# Minibinder mutations at the interface with a type III secretion protein

Target, a type III secretion protein from Hyphomicrobiales (possibly a single domain): MAAPAQGDETALGRALGFAPEEVDLLGEIFVEVLGKSGIEAGPIFEKLKRGASLGEAIAVPAGVPRLLYARAHQWFAGGRPDRAESLFRTLCLIEGGKPDNWVGWGICLRIADRLDQAALAFATAASLAPQWPIPPVHQAELAIRRGDWNGARLALDRLDALGEDRLPGELKVEVARFRSALALRTERNARG

Starting binder, 63 residues: MKRSPKKKAVFRRLRRKLEETVENFDFGDEEEFLEQFEEALDKSEDDADFFVFVFVFFLGFRR

Modelled complex:
């Protein structure tokens, strides 16, 4: 859920639904509570207020996101997208600049039928990597599931502009199925 | 609206959650860490709870 920082508002404040003074209060609470354990949270919150991801602000070792990513895929492959969802969400918080995390989270959200949130995740991935054809594929699939045929057409048009040849073959098959669904819907509407 | 009674209650709850998480967190080996973290995420009630758990667990892992 990382959005660009905007003047007095922070990405953290927008993500949590807190005004800037409430983010400051949260920071004061963390400084006080963690300080009793010898942990200095102040510098971390200063970095967060300047727009750093949580992973950057804490300086999470590079191996940790890779471990979480692998574990999320293990949960997903094992039939537990609910467990995978929590880990992809974590990855988006600590590595919000990585579009793969947003795609993974979006897929889990779609499976959970949390379609508005899935749409936001896929849109975020598309914004982070405008030349990457994967997010438009997921945007098209989600739009079809929602009955948003105009949205599906727009996503497929975006994919055409990027070059469908760049997709792995399995996804090309899926895109062909999406185009067929859109065409059939158009024929049914025309016949009344 | 930001100073409503509901917001005061939210911050009191967050303080308590943070205190409990810090006090009860065990920095065992990597597998125990992941089990505790995933269990904590299952208990999160909202975005703020989620943030507390991620913050505390990854701060502890850094060490």
């Amino acid at each position: 859920m990382a959005a660009p920082a905007q003047g007095d508002e922070t990405a953290l404040g927008r993500a949590l639904g807190f005004a800037p003074e409430e983010v400051d209060l949260l920071g004061e609470i963390f400084v006080e509570v963690l300080g009793k354990s010898g942990i200095e949270a102040g510098p971390i919150f200063e970095k967060l207020k300047r727009g750093a991801s949580l992973g950057e602000a804490i300086a999470v070792p590079a191996g940790v996101p890779r471990l979480l990513y692998a574990r999320a895929h293990q949960w997903f492959a094992g039939g537990r997208p609910d467990r995978a969802e929590s880990l992809f969400r974590t990855l988006c918080l600590i590595e919000g600049g990585k579009p793969d995390n947003w795609v993974g989270w979006g897929i889990c959200l779609r499976i959970a039928d949390r379609l508005d949130q899935a749409a936001l995740a896929f849109a975020t991935a598309a914004s982070l990597a405008p030349q990457w054809p994967i997010p438009p594929v997921h945007q098209a699939e989600l739009a079809i599931r929602r009955g948003d045929w105009n949205g599906a057409r727009l996503a497929l048009d975006r994919l055409d502009a990027l070059g469908e040849d760049r997709l792995p073959g399995e996804l090309k098959v899926e895109v062909a199925r999406f185009r067929s669904a859109l065409a059939l819907r158009t024929e049914r509407n025309a016949r009344g | 609206m930001k100073r409503s009674p509901k917001k005061k209650a939210v911050f009191r709850r967050l303080r308590r959650k943070l205190e409990e998480t810090v006090e009860n967190f065990d920095f065992g080996d990597e597998e125990e860490f992941l089990e505790q973290f995933e269990e904590a995420l299952d208990k999160s009630e909202d975005d703020a709870d989620f943030f507390v758990f991620v913050f505390v667990f990854f701060l502890g892992f850094r060490r």

The site is largely helical. Binder helix 1 lies along target Phe18 and the stretch from Glu22 to Val33. Helix 2 meets a surface where target Arg71 and Arg83 flank Trp75 and Leu87. Helix 3 sets its aromatic side chains against a hydrophobic region that includes target Phe30, Phe45, Leu54 and Val64. All structures and binding effects described here are computed, and none has been measured.

## The hydrophobic faces of helices 1 and 3

The first candidate combines L18H and R63L. Binder Leu18 rests against target Ile29, Phe30 and Val33, while the terminal Arg63 only grazes target Ile39. Relative to the starting design, which is the running best, the pair is predicted to destabilize the complex greatly. Leu63 settles against Ile39, but His18 finds no lasting partner and other helix 1 contacts fall away. A polar ring probably suits this nonpolar patch poorly, although the two mutations are not separated.

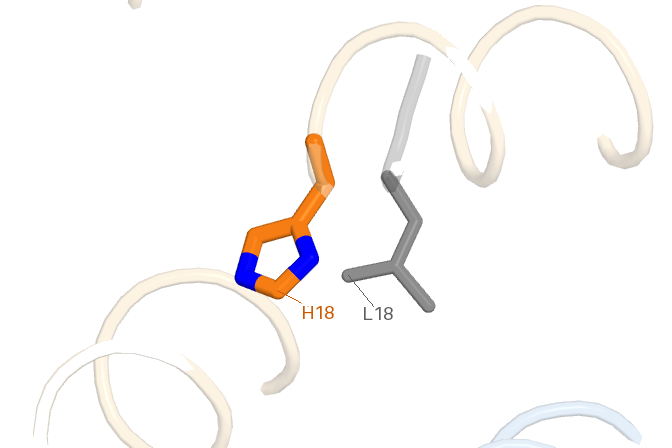
L18H, with the old binder overlaid on the new pose and no target residue near enough to draw; close-ups show old side chains in gray, new ones in orange and target residues in blue. These views use one predicted model apiece and draw its polar contacts as dashes; the text follows the consensus of the predictions, so the two can differ.

L18E changes the same leucine and comes with F58W, at a binder phenylalanine surrounded by target Val60, Val64, Leu68, Thr90 and Ile94. Strong destabilization is predicted. The binder cannot be placed reliably, so its new contacts are unknown. Burying a charge and crowding a pocket are both plausible costs.

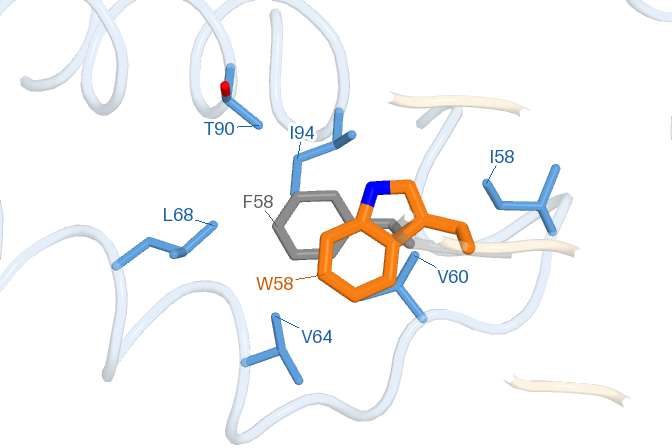
F58W with target Ile58, Val60, Val64, Leu68, Thr90 and Ile94.

F11R replaces a binder ring that touches target Phe18, Glu22, Leu25, Leu26 and Ile29. The predicted stability of the complex hardly changes. Arg11 stays against Leu25 and Ile29 and forms a salt bridge with target Glu28, while binder Lys7 loses its own with Glu22. The long arginine stem and new ion pair may compensate for the losses.

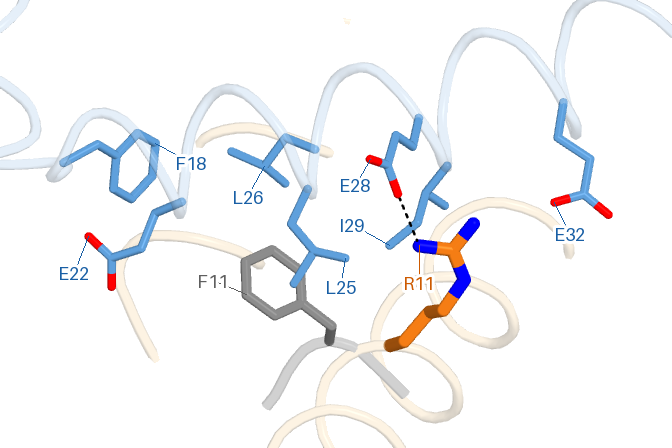
F11R with target Phe18, Glu22, Leu25, Leu26, Glu28, Ile29 and Glu32.

## Helix 2 and the helix 1 contact strip

E30D shortens binder Glu30, which leans on target Leu67. This candidate is predicted to leave the complex about as stable as the running best. Asp30 has no persistent contact, suggesting that the touch on Leu67 contributes little.

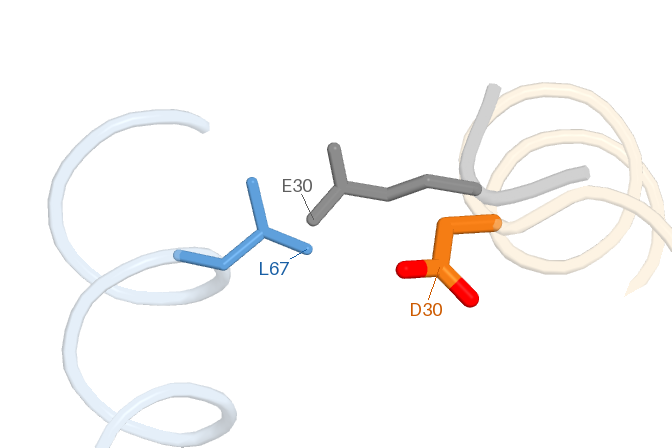
E30D with target Leu67.

The next candidate pairs L18Y, at the Ile29–Phe30–Val33 patch, with F37H, where the binder ring covers target Leu87 and Thr90. Together they are predicted to destabilize the complex severely, and no trustworthy pose emerges. Each adds polarity to a hydrophobic contact, and tyrosine adds bulk, so either could be responsible.

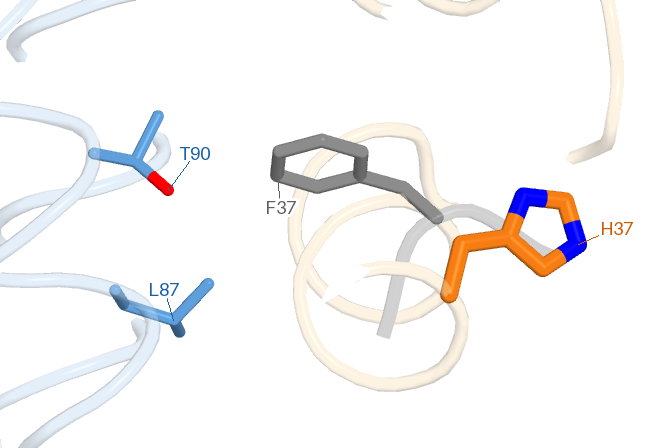
F37H with target Leu87 and Thr90, the variant overlaid on the earlier design's pose.

Binder Lys7, which forms a salt bridge with target Glu22, is mutated alone in K7Y. The change is predicted to destabilize the complex. Tyr7 still touches Glu22 but cannot pair with its charge. That loss may matter, although F11R gave up the same bridge without evident cost while gaining another.

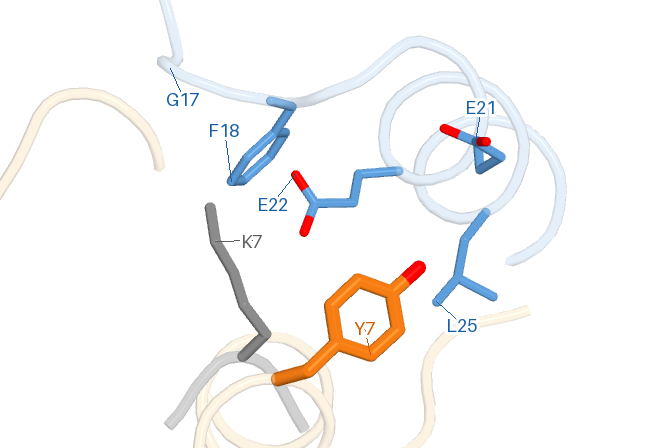
K7Y with target Gly17, Phe18, Glu21, Glu22 and Leu25.

D42Y removes the binder aspartate that pairs with target Arg83. Essentially no change in stability is predicted. Tyr42 lies against target Asp82 and Arg83 and hydrogen bonds to Arg80 and Asp82, while binder Glu39 takes over the salt bridge. These gains may offset the helix 2 contacts lost with target Leu67 and Leu87.

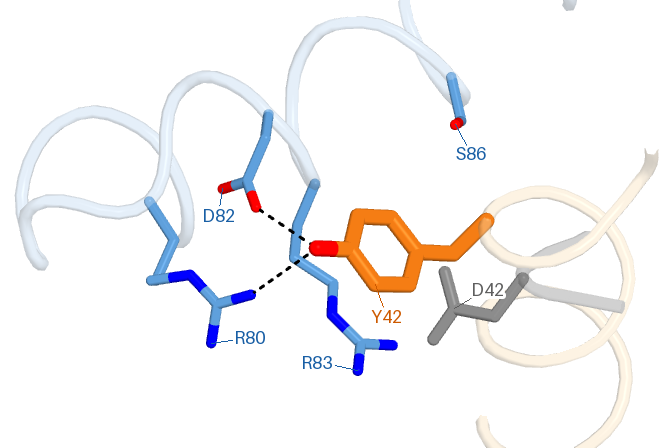
D42Y with target Arg80, Asp82, Arg83 and Ser86.

L18N alone replaces the binder leucine facing target Ile29, Phe30 and Val33 with an amide of similar size. The result is a large predicted destabilization. Asn18 holds no contact, the pose shifts, and binder Lys7 and Phe11 lose their respective partners Glu22 and Phe18. Leu18 therefore appears to anchor helix 1 through nonpolar packing, consistent with the histidine, glutamate and tyrosine candidates.

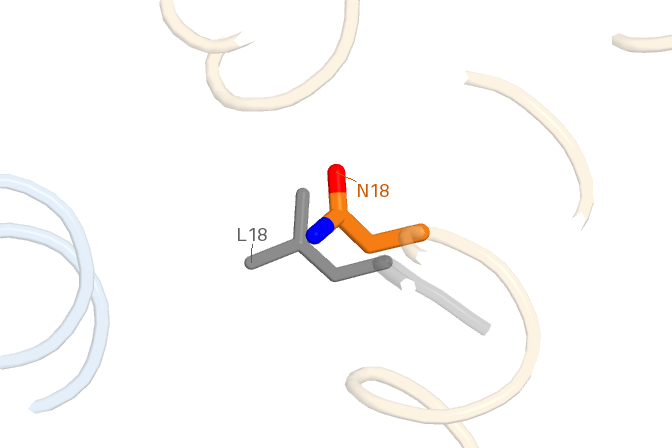
L18N, with the old binder overlaid on the new pose and no target residue near enough to draw.

## Polar contacts around the site

At the end of helix 3, R62K replaces an arginine that touches target Ile58 and hydrogen bonds to its backbone. The mutation is predicted neither to stabilize nor to destabilize the complex appreciably. Lys62 makes no regular contact, so this hydrogen bond seems dispensable.

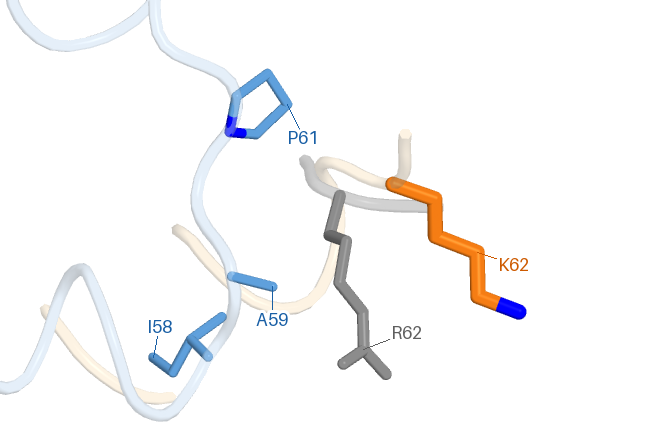
R62K with target Ile58, Ala59 and Pro61.

E19R and E38D are tested together. Binder Glu19 touches target Val33, and Glu38 forms a salt bridge with target Arg71, hydrogen bonds to Trp75 and lies against Trp75 and Leu87. The combination is predicted to destabilize the complex. Arg19 only brushes Val33, while Asp38 keeps the Arg71 bridge and touches Arg83 but no longer reaches Trp75 or Leu87. The shorter acid is a plausible cause, though it is not tested alone.

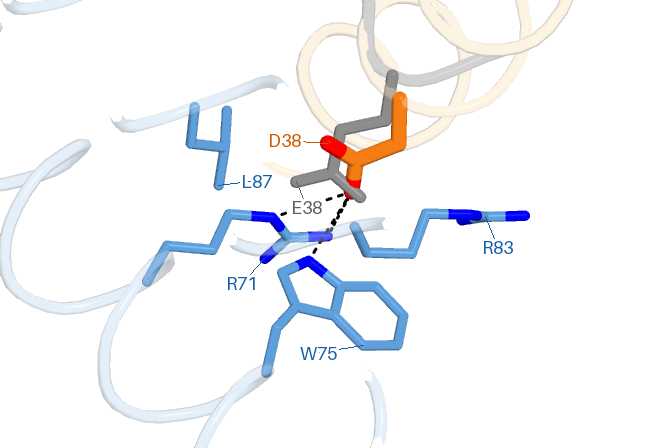
E38D with target Arg71, Trp75, Arg83 and Leu87.

R15T accompanies E30Y. Binder Arg15 runs across target Ile29 and Val33 and pairs with Glu32, whereas Glu30 meets Leu67. For this candidate the predicted destabilization is large. Thr15 retains only Ile29, Tyr30 skims target Val64 and Leu67, and binder Phe37 loses Leu87. The missing reach and charge of arginine may explain this, but tolerance of aspartate at position 30 does not rule out a cost from tyrosine.

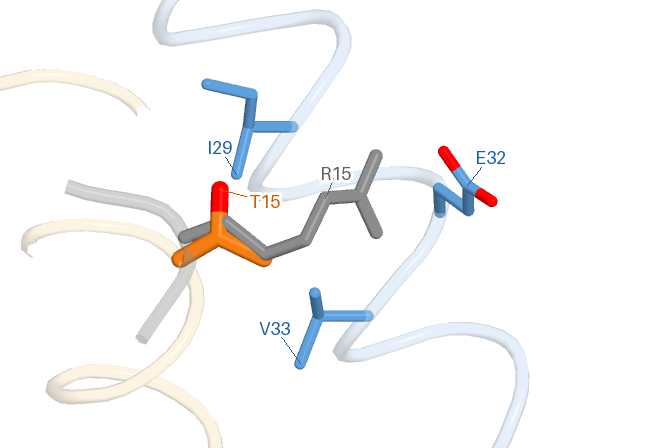
R15T with target Ile29, Glu32 and Val33.

## Helix 1 and the tip of helix 3

F11L and L59F exchange residue types at two binder positions: Phe11, on the target surface between Phe18 and Ile29, and Leu59, against target Ile39. The exchange is predicted to destabilize the complex. Leu11 keeps the hydrophobic partners but loses Glu22, the Lys7 salt bridge disappears, and Phe59 still touches only Ile39. Either the altered seating of helix 1 or the bulk at position 59 could be at fault.

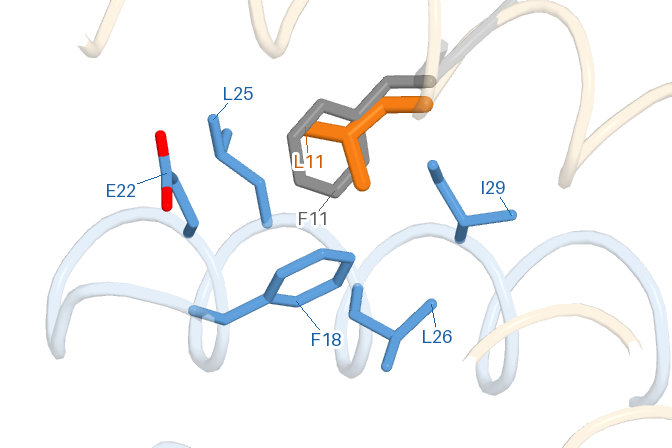
F11L with target Phe18, Glu22, Leu25, Leu26 and Ile29.

L59V places a shorter, branched side chain at the binder position facing target Ile39. It is predicted to stabilize the complex, and this candidate becomes the running best. Val59 touches both Ile39 and Ile58 of the target. Binder Leu18 also gains target Leu34, Phe55 gains Ala41, and Arg63 hydrogen bonds to the Gly38 backbone. The smaller residue may let the binder seat more closely.

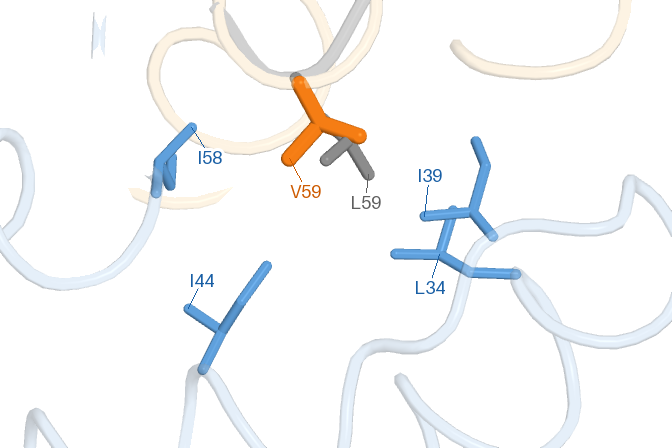
L59V with target Leu34, Ile39, Ile44 and Ile58.

With Val59 carried forward, E19A trims the binder glutamate beside target Val33. Predicted stability stays level with the running best, and the mutation is not retained. Ala19 makes only a glancing contact with Val33, which suggests that the glutamate adds little.

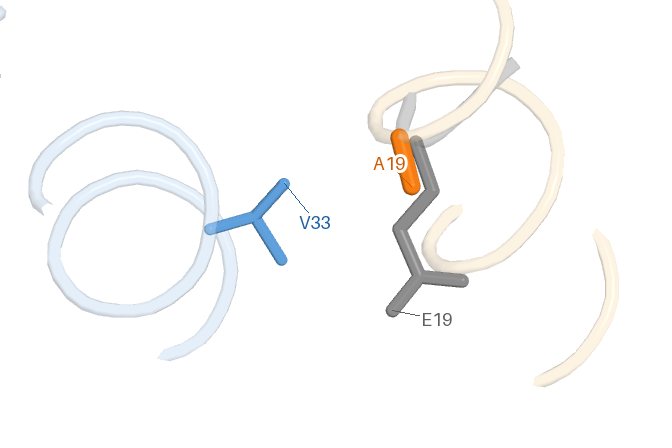
E19A with target Val33.

## The amino-terminal end of helix 1

K7Q is combined with F11L. In the running best, binder Lys7 pairs with target Glu22 and hydrogen bonds to the Gly17 backbone, while Phe11 spans Phe18 to Ile29. These mutations are predicted to destabilize the complex. Gln7 has no consistent partner, Leu11 keeps only Leu25 and Ile29, and binder Leu14 leaves Phe18. This end of the helix appears to loosen, though neither mutation can be singled out.

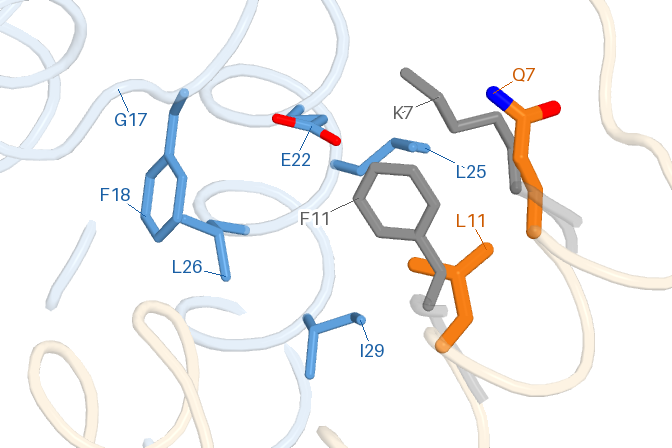
K7Q and F11L with target Gly17, Phe18, Glu22, Leu25, Leu26 and Ile29.

R3L and K6E replace two basic binder residues, one in the opening loop and one in helix 1, that have no sustained target contact. The pair is predicted to stabilize the complex and joins Val59 in the running best. Leu3 lightly touches target Glu22 and Leu25, Glu6 touches nothing steadily, and the hydrogen bonds to the Gly17 and Gly38 backbones are lost. The contacts do not explain the gain. Reduced repulsion within the binder's very basic amino terminus is one possibility.

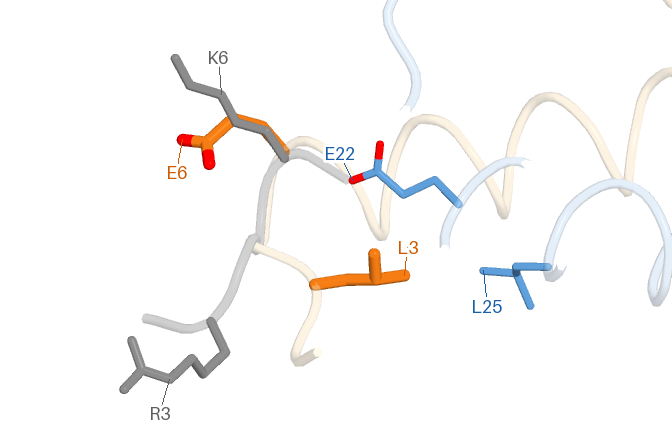
R3L and K6E with target Glu22 and Leu25, the old binder overlaid on the new pose.

## The complex as a whole

The best design overall carries R3L, K6E and L59V. It is predicted to form a more stable complex than the starting binder, and its interface is modelled with confidence.

Final binder: MKLSPEKKAVFRRLRRKLEETVENFDFGDEEEFLEQFEEALDKSEDDADFFVFVFVFFVGFRR

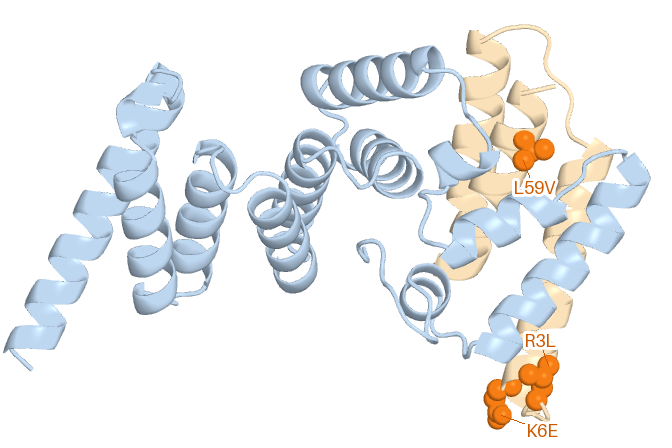
The final complex, with the target in pale blue, the binder in pale orange and side chains that differ from the start as orange spheres.

The predictions favor a hydrophobic center with long charged side chains around it. The clearest requirement is binder Leu18 against target Ile29, Phe30 and Val33, where polar replacements are best avoided. On helix 3, Phe50, Phe51, Val54, Phe55 and Phe58 supply broad nonpolar packing, as does Phe37 on helix 2, although none was mutated alone. Position 59 favors compact valine over leucine beside target Ile39 and Ile58. Position 11 accommodates phenylalanine or arginine, whereas leucine appears only in candidates predicted to be less stable.

Around this center, the predictions favor keeping binder Lys7 opposite target Glu22. On evidence from paired mutations, they also favor Arg15 reaching target Glu32 and Glu38 reaching Arg71 and Trp75, so shortening these side chains is a risk. Binder positions 19, 30, 42 and 62 each tolerate the single substitution tested. At the amino terminus, Leu3 and Glu6 together are favored over the original basic pair, despite making little direct contact with the target.